# Shaping a nanobody against a DUF1883 protein

An aspartate just after the first methionine places a negative charge on a site built largely from loops. It belongs to the target, a DUF1883 domain-containing protein from Achromobacter sp. AONIH1.

Target sequence: MDFLHKREYLHEGDVVVVDCSHRCNIWVTNDTNFSNYKNGRQYRGYGGGYTQLPARIPIPSTGYWNITLDLGGGSANIRHSIQILKA

Starting nanobody: QVQLQESGGGTVQPGGSLKLSCSAAPESFGNINTMGWFRQAPGQEREFVAGINLLDDRTYYADSVKGRFTISRDNAMNAVYLQMNSVKAEDTAVYYCAASFRPLLRFRASSFGYWGQGTQVTVSS

The two are predicted to dock like this:
């Protein structure tokens, strides 16, 4: 699998906290932009490349959000955690 | 929108060489994470040939072309190339350049969001 993915119903002000054993790209997107990400099209979202972890990504609005992790095309056995801090 | 332009197709004798090029507009090229070449012969599904991760220049090849084809990039020209050496009759196909805005580990056609129009390569005596 090229990426790890979790879809969550989140509220404005929640914070997604992602930890990972390796440097990783972390994106938080709506459904449309996750589809674009998965299919290799241009996408927009919150996040990016993180070398300092855990990453903290605030949720801007209530609704379903997609959290993705990838290693920039790299492959490794990784440990990760995704936590939601409720507002 | 990403627009990809292939060039370099044509007719080549078995055992010969040909170089394909694929370019994108400068504003698009910097956002692309992965580029690849696919090919499609008549009556067959489009198949992966070669790919390159533009973040670190790692390259990937289908088993059928390993040792004969080389993929490379040129940042100054905003281009990716496919050097085809020791070509065989079974290499005859339309070759498509493809791009993805996400990094890829597996090079499935469904993971590429943008495609060129294709360039014909014909291997004949």
């Amino acid at each position: 699998m090229d990426f790890l993915h979790k879809r969550e119903y989140l509220h404005e002000g929640d914070v997604v906290v992602v930890d990972c054993s390796h440097r990783c790209n972390i994106w938080v997107t709506n459904d449309t932009n996750f589809s674009n990400y998965k299919n290799g099209r241009q996408y927009r979202g919150y996040g990016g490349g993180y070398t300092q972890l855990p990453a903290r990504i605030p949720i801007p609005s209530t609704g379903y959000w997609n959290i993705t992790l990838d290693l920039g095309g790299g492959s490794a056995n990784i440990r990760h955690s995704i936590q939601i801090l409720k507002a | 929108q990403v627009q990809l332009q292939e060039s370099g197709g044509g007719t080549v004798q078995p055992g010969g060489s040909l170089k394909l090029s694929c370019s994108a507009a400068p504003e698009s090229f910097g956002n692309i994470n992965t580029m690849g070449w696919f090919r499609q012969a008549p009556g067959q599904e489009r198949e992966f040939v070669a790919g390159i991760n533009l973040l670190d220049d790692r390259t990937y090849y289908a088993d059928s072309v390993k040792g004969r084809f080389t993929i490379s990039r040129d940042n100054a020209m905003n281009a990716v190339y496919l050097q085809m050496n020791s070509v065989k009759a079974e290499d005859t196909a339309v070759y498509y350049c493809a791009a993805s805005f996400r990094p890829l580990l597996r090079f499935r056609a469904s993971s590429f969001g943008y495609w060129g129009q294709g360039t014909q390569v014909t291997v004949s005596s």

All structures and binding effects were computed, and none was tested experimentally. Numbering runs sequentially along each chain, not by an antibody scheme.

Initially, the nanobody's CDR3 loop made most of the contacts. Its R102 formed a salt bridge with that aspartate, target D2, while its F101 and Y114 lay against target R41. In CDR2, N53 and R58 hydrogen-bonded to the target backbone at G72 and G73, respectively.

## Round 1: L105A and G113A

The prediction for L105A with G113A was sharply weaker binding. Binder L105 had rested against target D2 and S75, and binder G113 had shared a backbone hydrogen bond with target N39. No reliable complex emerged to show which replacement mattered, and the starting design remained the current lead.

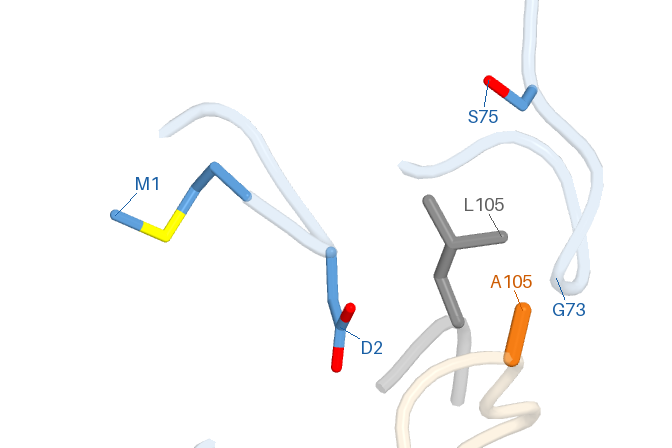
L105A overlaid on the earlier pose near target D2 and S75, with the old side chain gray, the new orange and target residues blue. Throughout, dashed lines are the polar contacts of just the one model drawn; the text counts only contacts that most of the models share.

## Round 2: L54R, R58S and R106H

Together, L54R, R58S and R106H were a predicted gain and gave the new lead. Binder H106 kept the backbone hydrogen bond to target D2 and added packing and a hydrogen bond with target M1. This may have outweighed the loss of the CDR2 bonds to target G72 and G73. Binder position 54 made no lasting contact in either form.

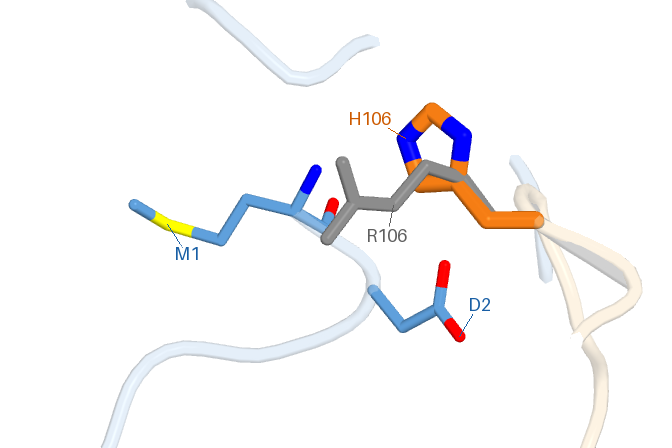
R106H beside target M1 and D2.

## Round 3: Y60I, L105V and F112E

For Y60I, L105V and F112E, the computed consequence was a large loss of binding. Binder L105 had packed against target D2, G73 and G74, whereas binder Y60 and F112 only grazed the site. Without a dependable model, the cause stayed unresolved.

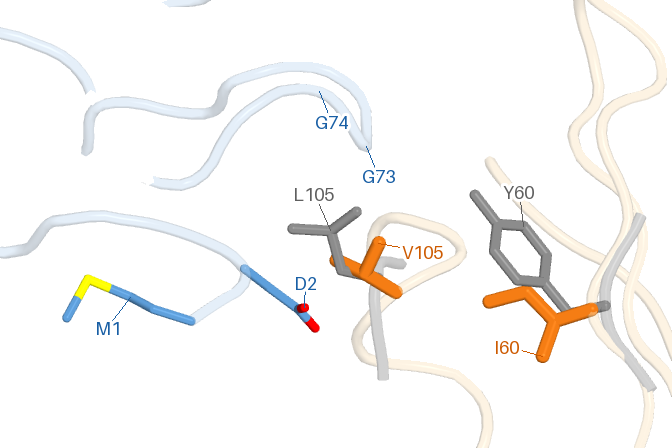
L105V and Y60I overlaid on the earlier pose near target D2, G73 and G74.

## Round 4: L105K and Y114L

Modelled with the target, the L105K, Y114L variant seemed a much weaker binder and found no convincing orientation. Binder Y114 had lain against target R41 and hydrogen-bonded to the target Q42 backbone. Leucine's side chain cannot make that bond, although the lysine may also have contributed.

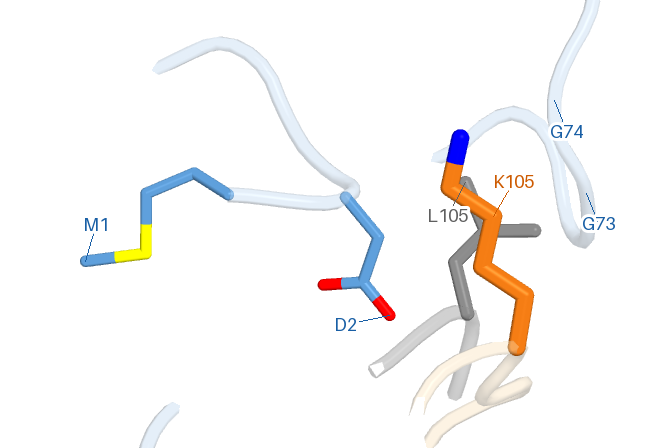
L105K near target D2, G73 and G74.

## Round 5: Y60H and L105A

With Y60H and L105A, predicted binding rose, and both were carried forward. Binder A105 retained the backbone bond to target D2 and packing on G73, while binder R102 gained packing on D2. Binder H60 had no persistent contact. Alanine's acceptance here cast suspicion on G113A in round 1, although the surrounding sequence differed.

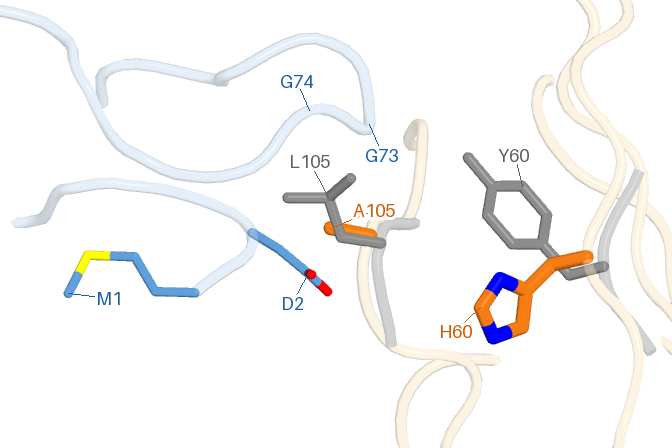
L105A and Y60H with target D2, G73 and G74.

## Round 6: Y114L

Y114L alone was a predicted loss. The contacts with target R41 and Q42 disappeared, and new ones from binder F101 and G113 to target G40 did not compensate. Tyrosine probably suited this spot because its ring can lie along an arginine while its hydroxyl reaches a backbone.

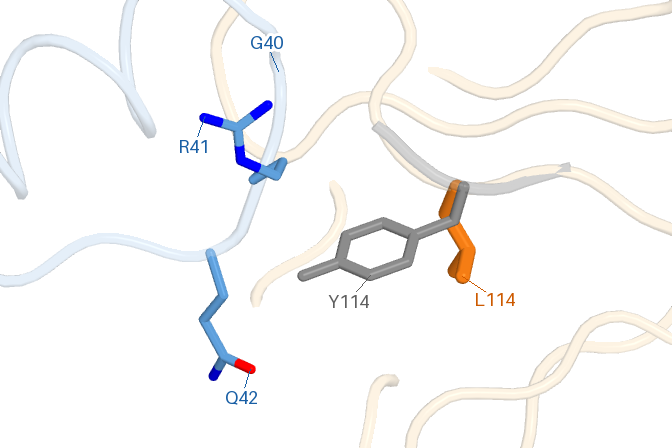
Y114L beside target G40, R41 and Q42.

## Round 7: F101L and R102D

The computed effect of F101L with R102D was a severe loss, leaving no credible complex. Binder F101 had packed against target R41 and Q42, and binder R102 had paired with target D2. An aspartate would probably repel D2, but the replacements were not separated.

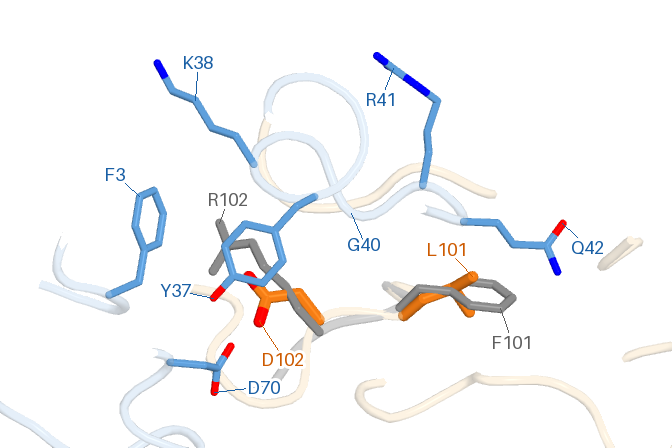
R102D and F101L overlaid on the earlier pose near target F3, Y37, R41 and Q42.

## Round 8: H106R

The H106R variant appeared a weaker binder when modelled. Restoring arginine preserved the backbone bond to target D2 but gave up packing on target M1. This isolated reversal supported a role for histidine in the gain of round 2.

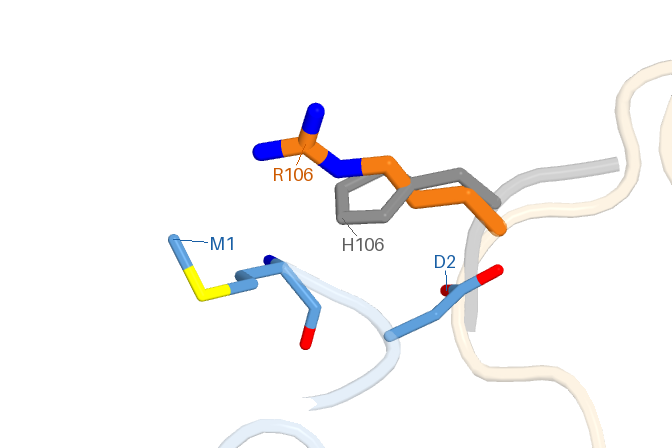
H106R beside target M1 and D2.

## Round 9: S111E and Y114V

For S111E with Y114V, predicted binding fell steeply, and no trustworthy pose emerged. Binder S111 had only brushed target D2 and K38 through G40. Glutamate might have crowded that space or repelled D2, while valine lacked the ring that had met target R41.

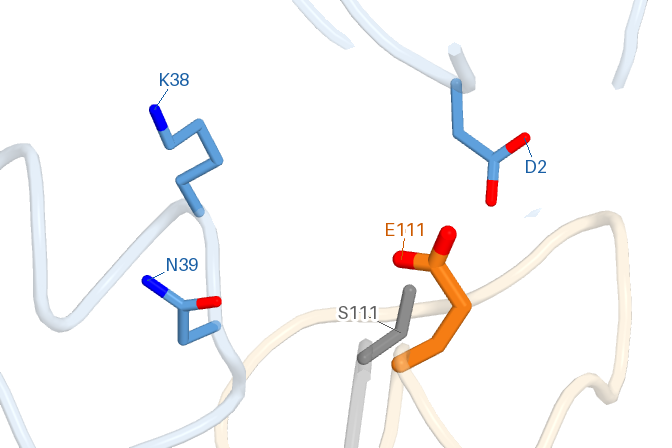
S111E near target D2, K38 and N39.

## Round 10: S111E and Y114T

S111E with Y114T was a large predicted loss, again without a reliable complex. Threonine has a hydroxyl but is probably too short to reach target Q42 as tyrosine had. Because S111E was never tried alone, its share remained unknown.

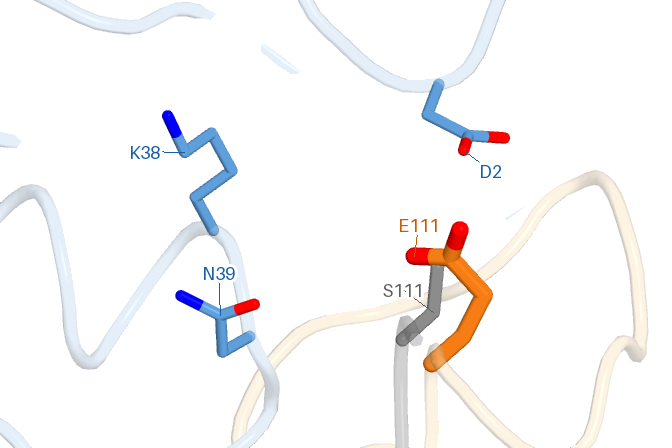
S111E with target D2, K38 and N39.

## Round 11: S100N and A105S

The modelled consequence of S100N and A105S was much poorer complex formation. Binder S100 had lightly touched target G40, and binder A105 had rested on target G73. The variant could not be placed with confidence, and those modest contacts did not explain so large an effect.

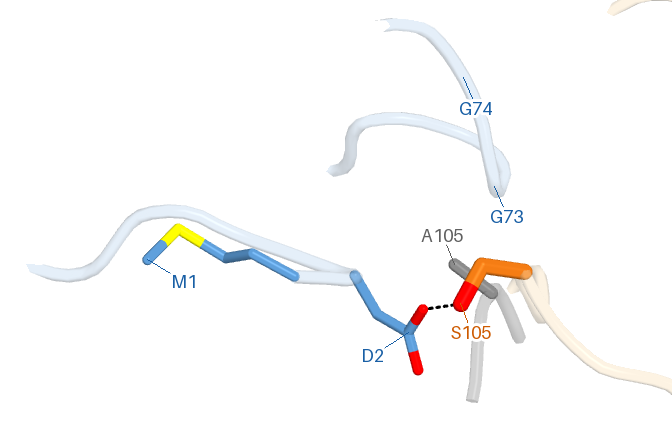
A105S near target D2, G73 and G74.

## Round 12: N53S, F101V and A105E

The N53S, F101V, A105E variant was modelled as a far weaker binder with no settled pose. Binder N53 had scarcely met target G73. Likelier causes were removal of the ring against target R41 and Q42, or a new negative charge near target D2.

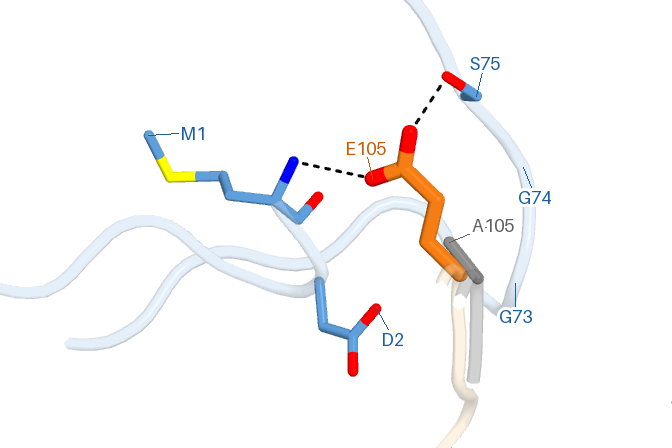
A105E near target D2, G73 and S75.

## Round 13: D56G

The prediction for D56G was stronger binding, and it joined the current lead. Neither aspartate nor glycine at this CDR2 position touched the target consistently, so contacts did not explain the gain. Altered loop flexibility or the removal of a negative charge may have helped.

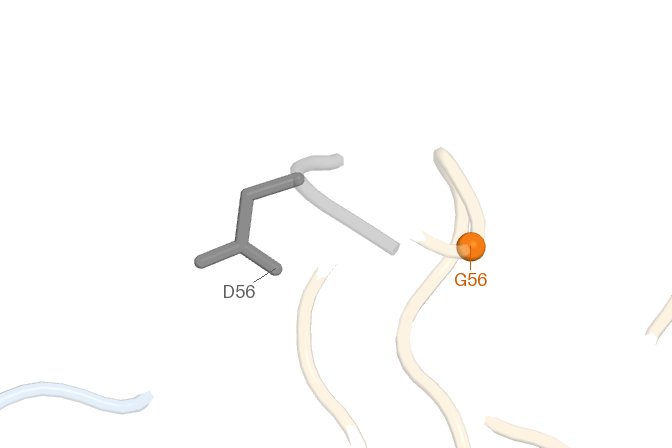
D56G with the old binder overlaid on the new pose and no target residue close enough to draw.

## Round 14: R102G

R102G was a heavy loss for predicted binding and left no dependable pose. Binder R102 had packed against target D2, F3 and Y37, formed the salt bridge, and hydrogen-bonded to the target backbone at Y37 and K38. Glycine presumably removed an anchor joining these parts of the site.

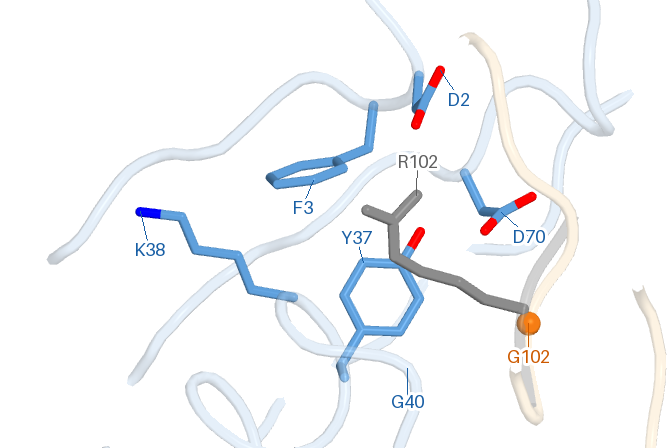
R102G overlaid on the earlier pose among target D2, F3, Y37 and K38.

## Round 15: R102K

For R102K, the computed result was a large loss of binding. Lysine packed against target F3, Y37 and K38 and bonded to the K38 backbone, but lost the D2 salt bridge and the Y37 hydrogen bond. Positive charge alone seemed insufficient: arginine's flat, branched tip can engage several partners at once.

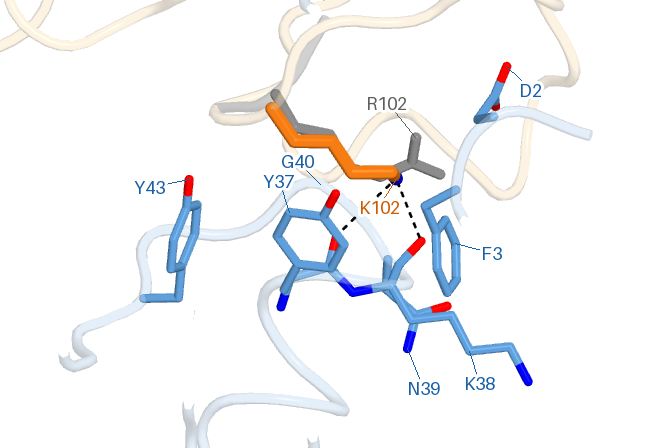
R102K among target D2, F3, Y37 and K38.

## Round 16: L104Y

In the model, the L104Y variant seemed a much weaker binder. Leucine had only skimmed target D2 and G73, whereas tyrosine packed on target G72. Binder R102 gained packing on target G40 but lost its bond to Y37, binder P103 lost target G72, and binder A105 lost its bond to target D2. The larger ring apparently displaced its neighbours.

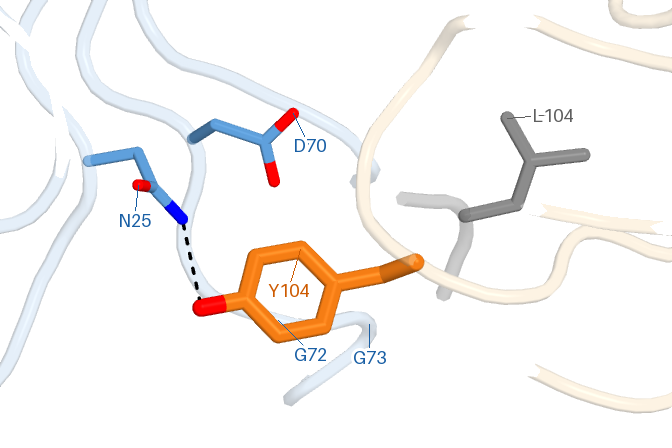
L104Y near target D70, G72 and G73, with the old binder overlaid on the new pose.

## Round 17: F101V, L104K and S111D

With F101V, L104K and S111D, expected binding dropped sharply, and no convincing complex formed. Of the binder residues replaced, only F101 had substantial contacts, with target G40, R41 and Q42. Losing its ring was a plausible but unisolated cause.

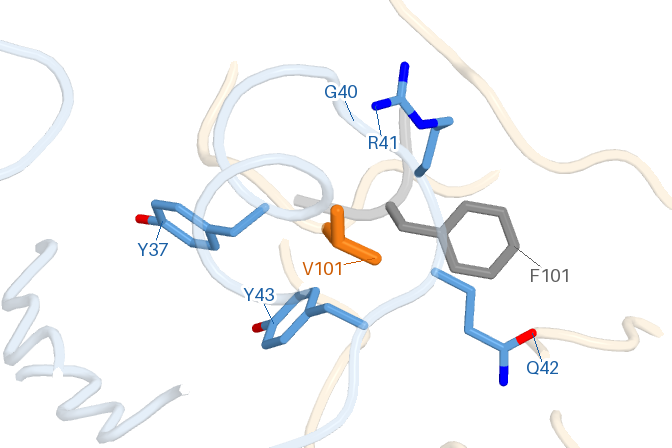
F101V beside target G40, R41 and Q42.

## Round 18: A105Q and Y114Q

A105Q with Y114Q was a predicted loss. Binder Q105 kept the backbone bond and packed on target D2 and S75, but binder Q114 no longer held target R41 or Q42. Contacts to target G40 appeared as in round 6, and the resemblance pointed to the missing tyrosine.

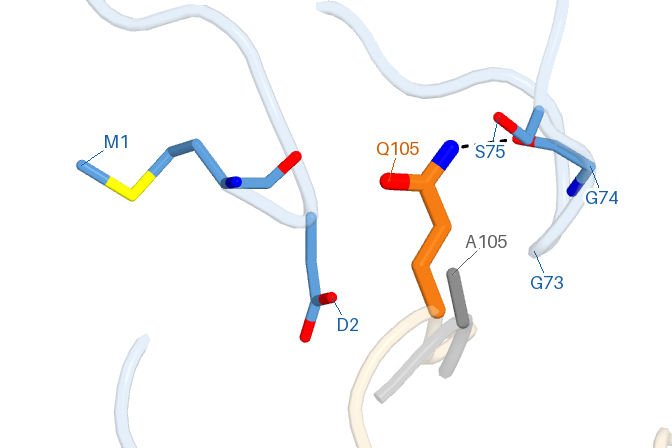
A105Q near target D2, G73 and S75.

## Round 19: H106R, F107P and A109E

The computed consequence of H106R, F107P and A109E was weaker binding. Arginine kept the backbone bond to target D2 but lost histidine's additional bond to D2 and its packing on target M1. Binder R102 also stopped packing on D2. Binder positions 107 and 109 had no stable contacts before or after, and round 8 suggested that H106R could account for the decline.

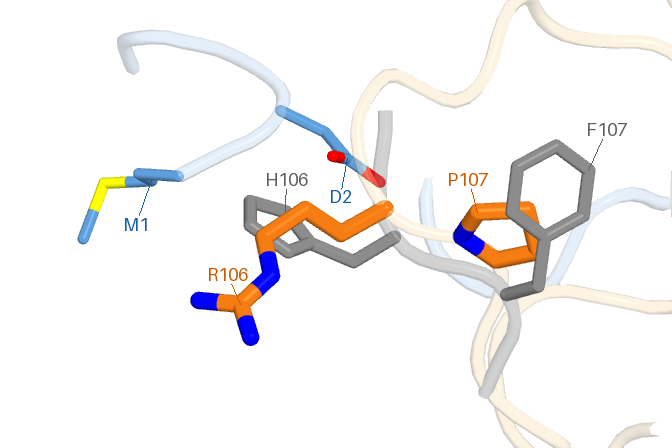
H106R and F107P with target M1 and D2.

## What the target wants from a binder

The best design came from round 13 and was predicted to bind far better than the start. It carried L54R, D56G, R58S, Y60H, L105A and R106H, and its interface was modelled with confidence.

Final nanobody: QVQLQESGGGTVQPGGSLKLSCSAAPESFGNINTMGWFRQAPGQEREFVAGINRLGDSTHYADSVKGRFTISRDNAMNAVYLQMNSVKAEDTAVYYCAASFRPLAHFRASSFGYWGQGTQVTVSS

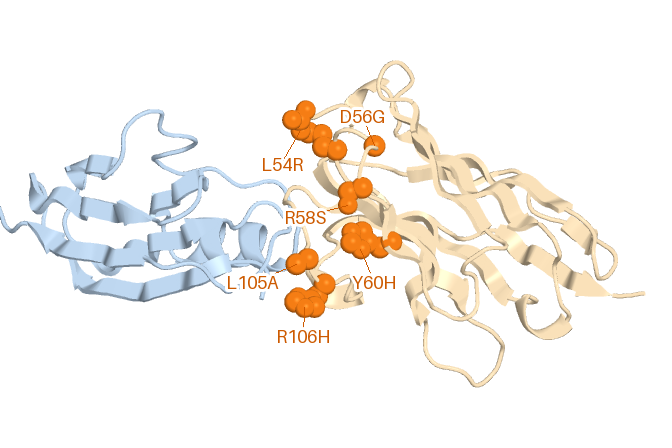
The final complex, with the target pale blue, the binder pale orange and side chains differing from the start as orange spheres.

The predictions favored an interface carried by CDR3. Its centre was arginine at binder position 102, linking target D2 to the Y37 and K38 backbone. They also favored histidine at 106 against target M1 and tyrosine at 114 against target R41 and Q42. Alanine sufficed at 105, where the binder's backbone supplied the bond to target D2. Binder F101 and G113, which paired with the target backbone at G40 and N39, seemed worth keeping, although neither was changed alone. Binder P103, against target D70 and G72, was never varied.

The models disfavored replacing binder R102, even with lysine, removing the ring at 114, or putting a bulky tyrosine at 104. Acidic residues near target D2 also looked risky, though they were tried only in combinations.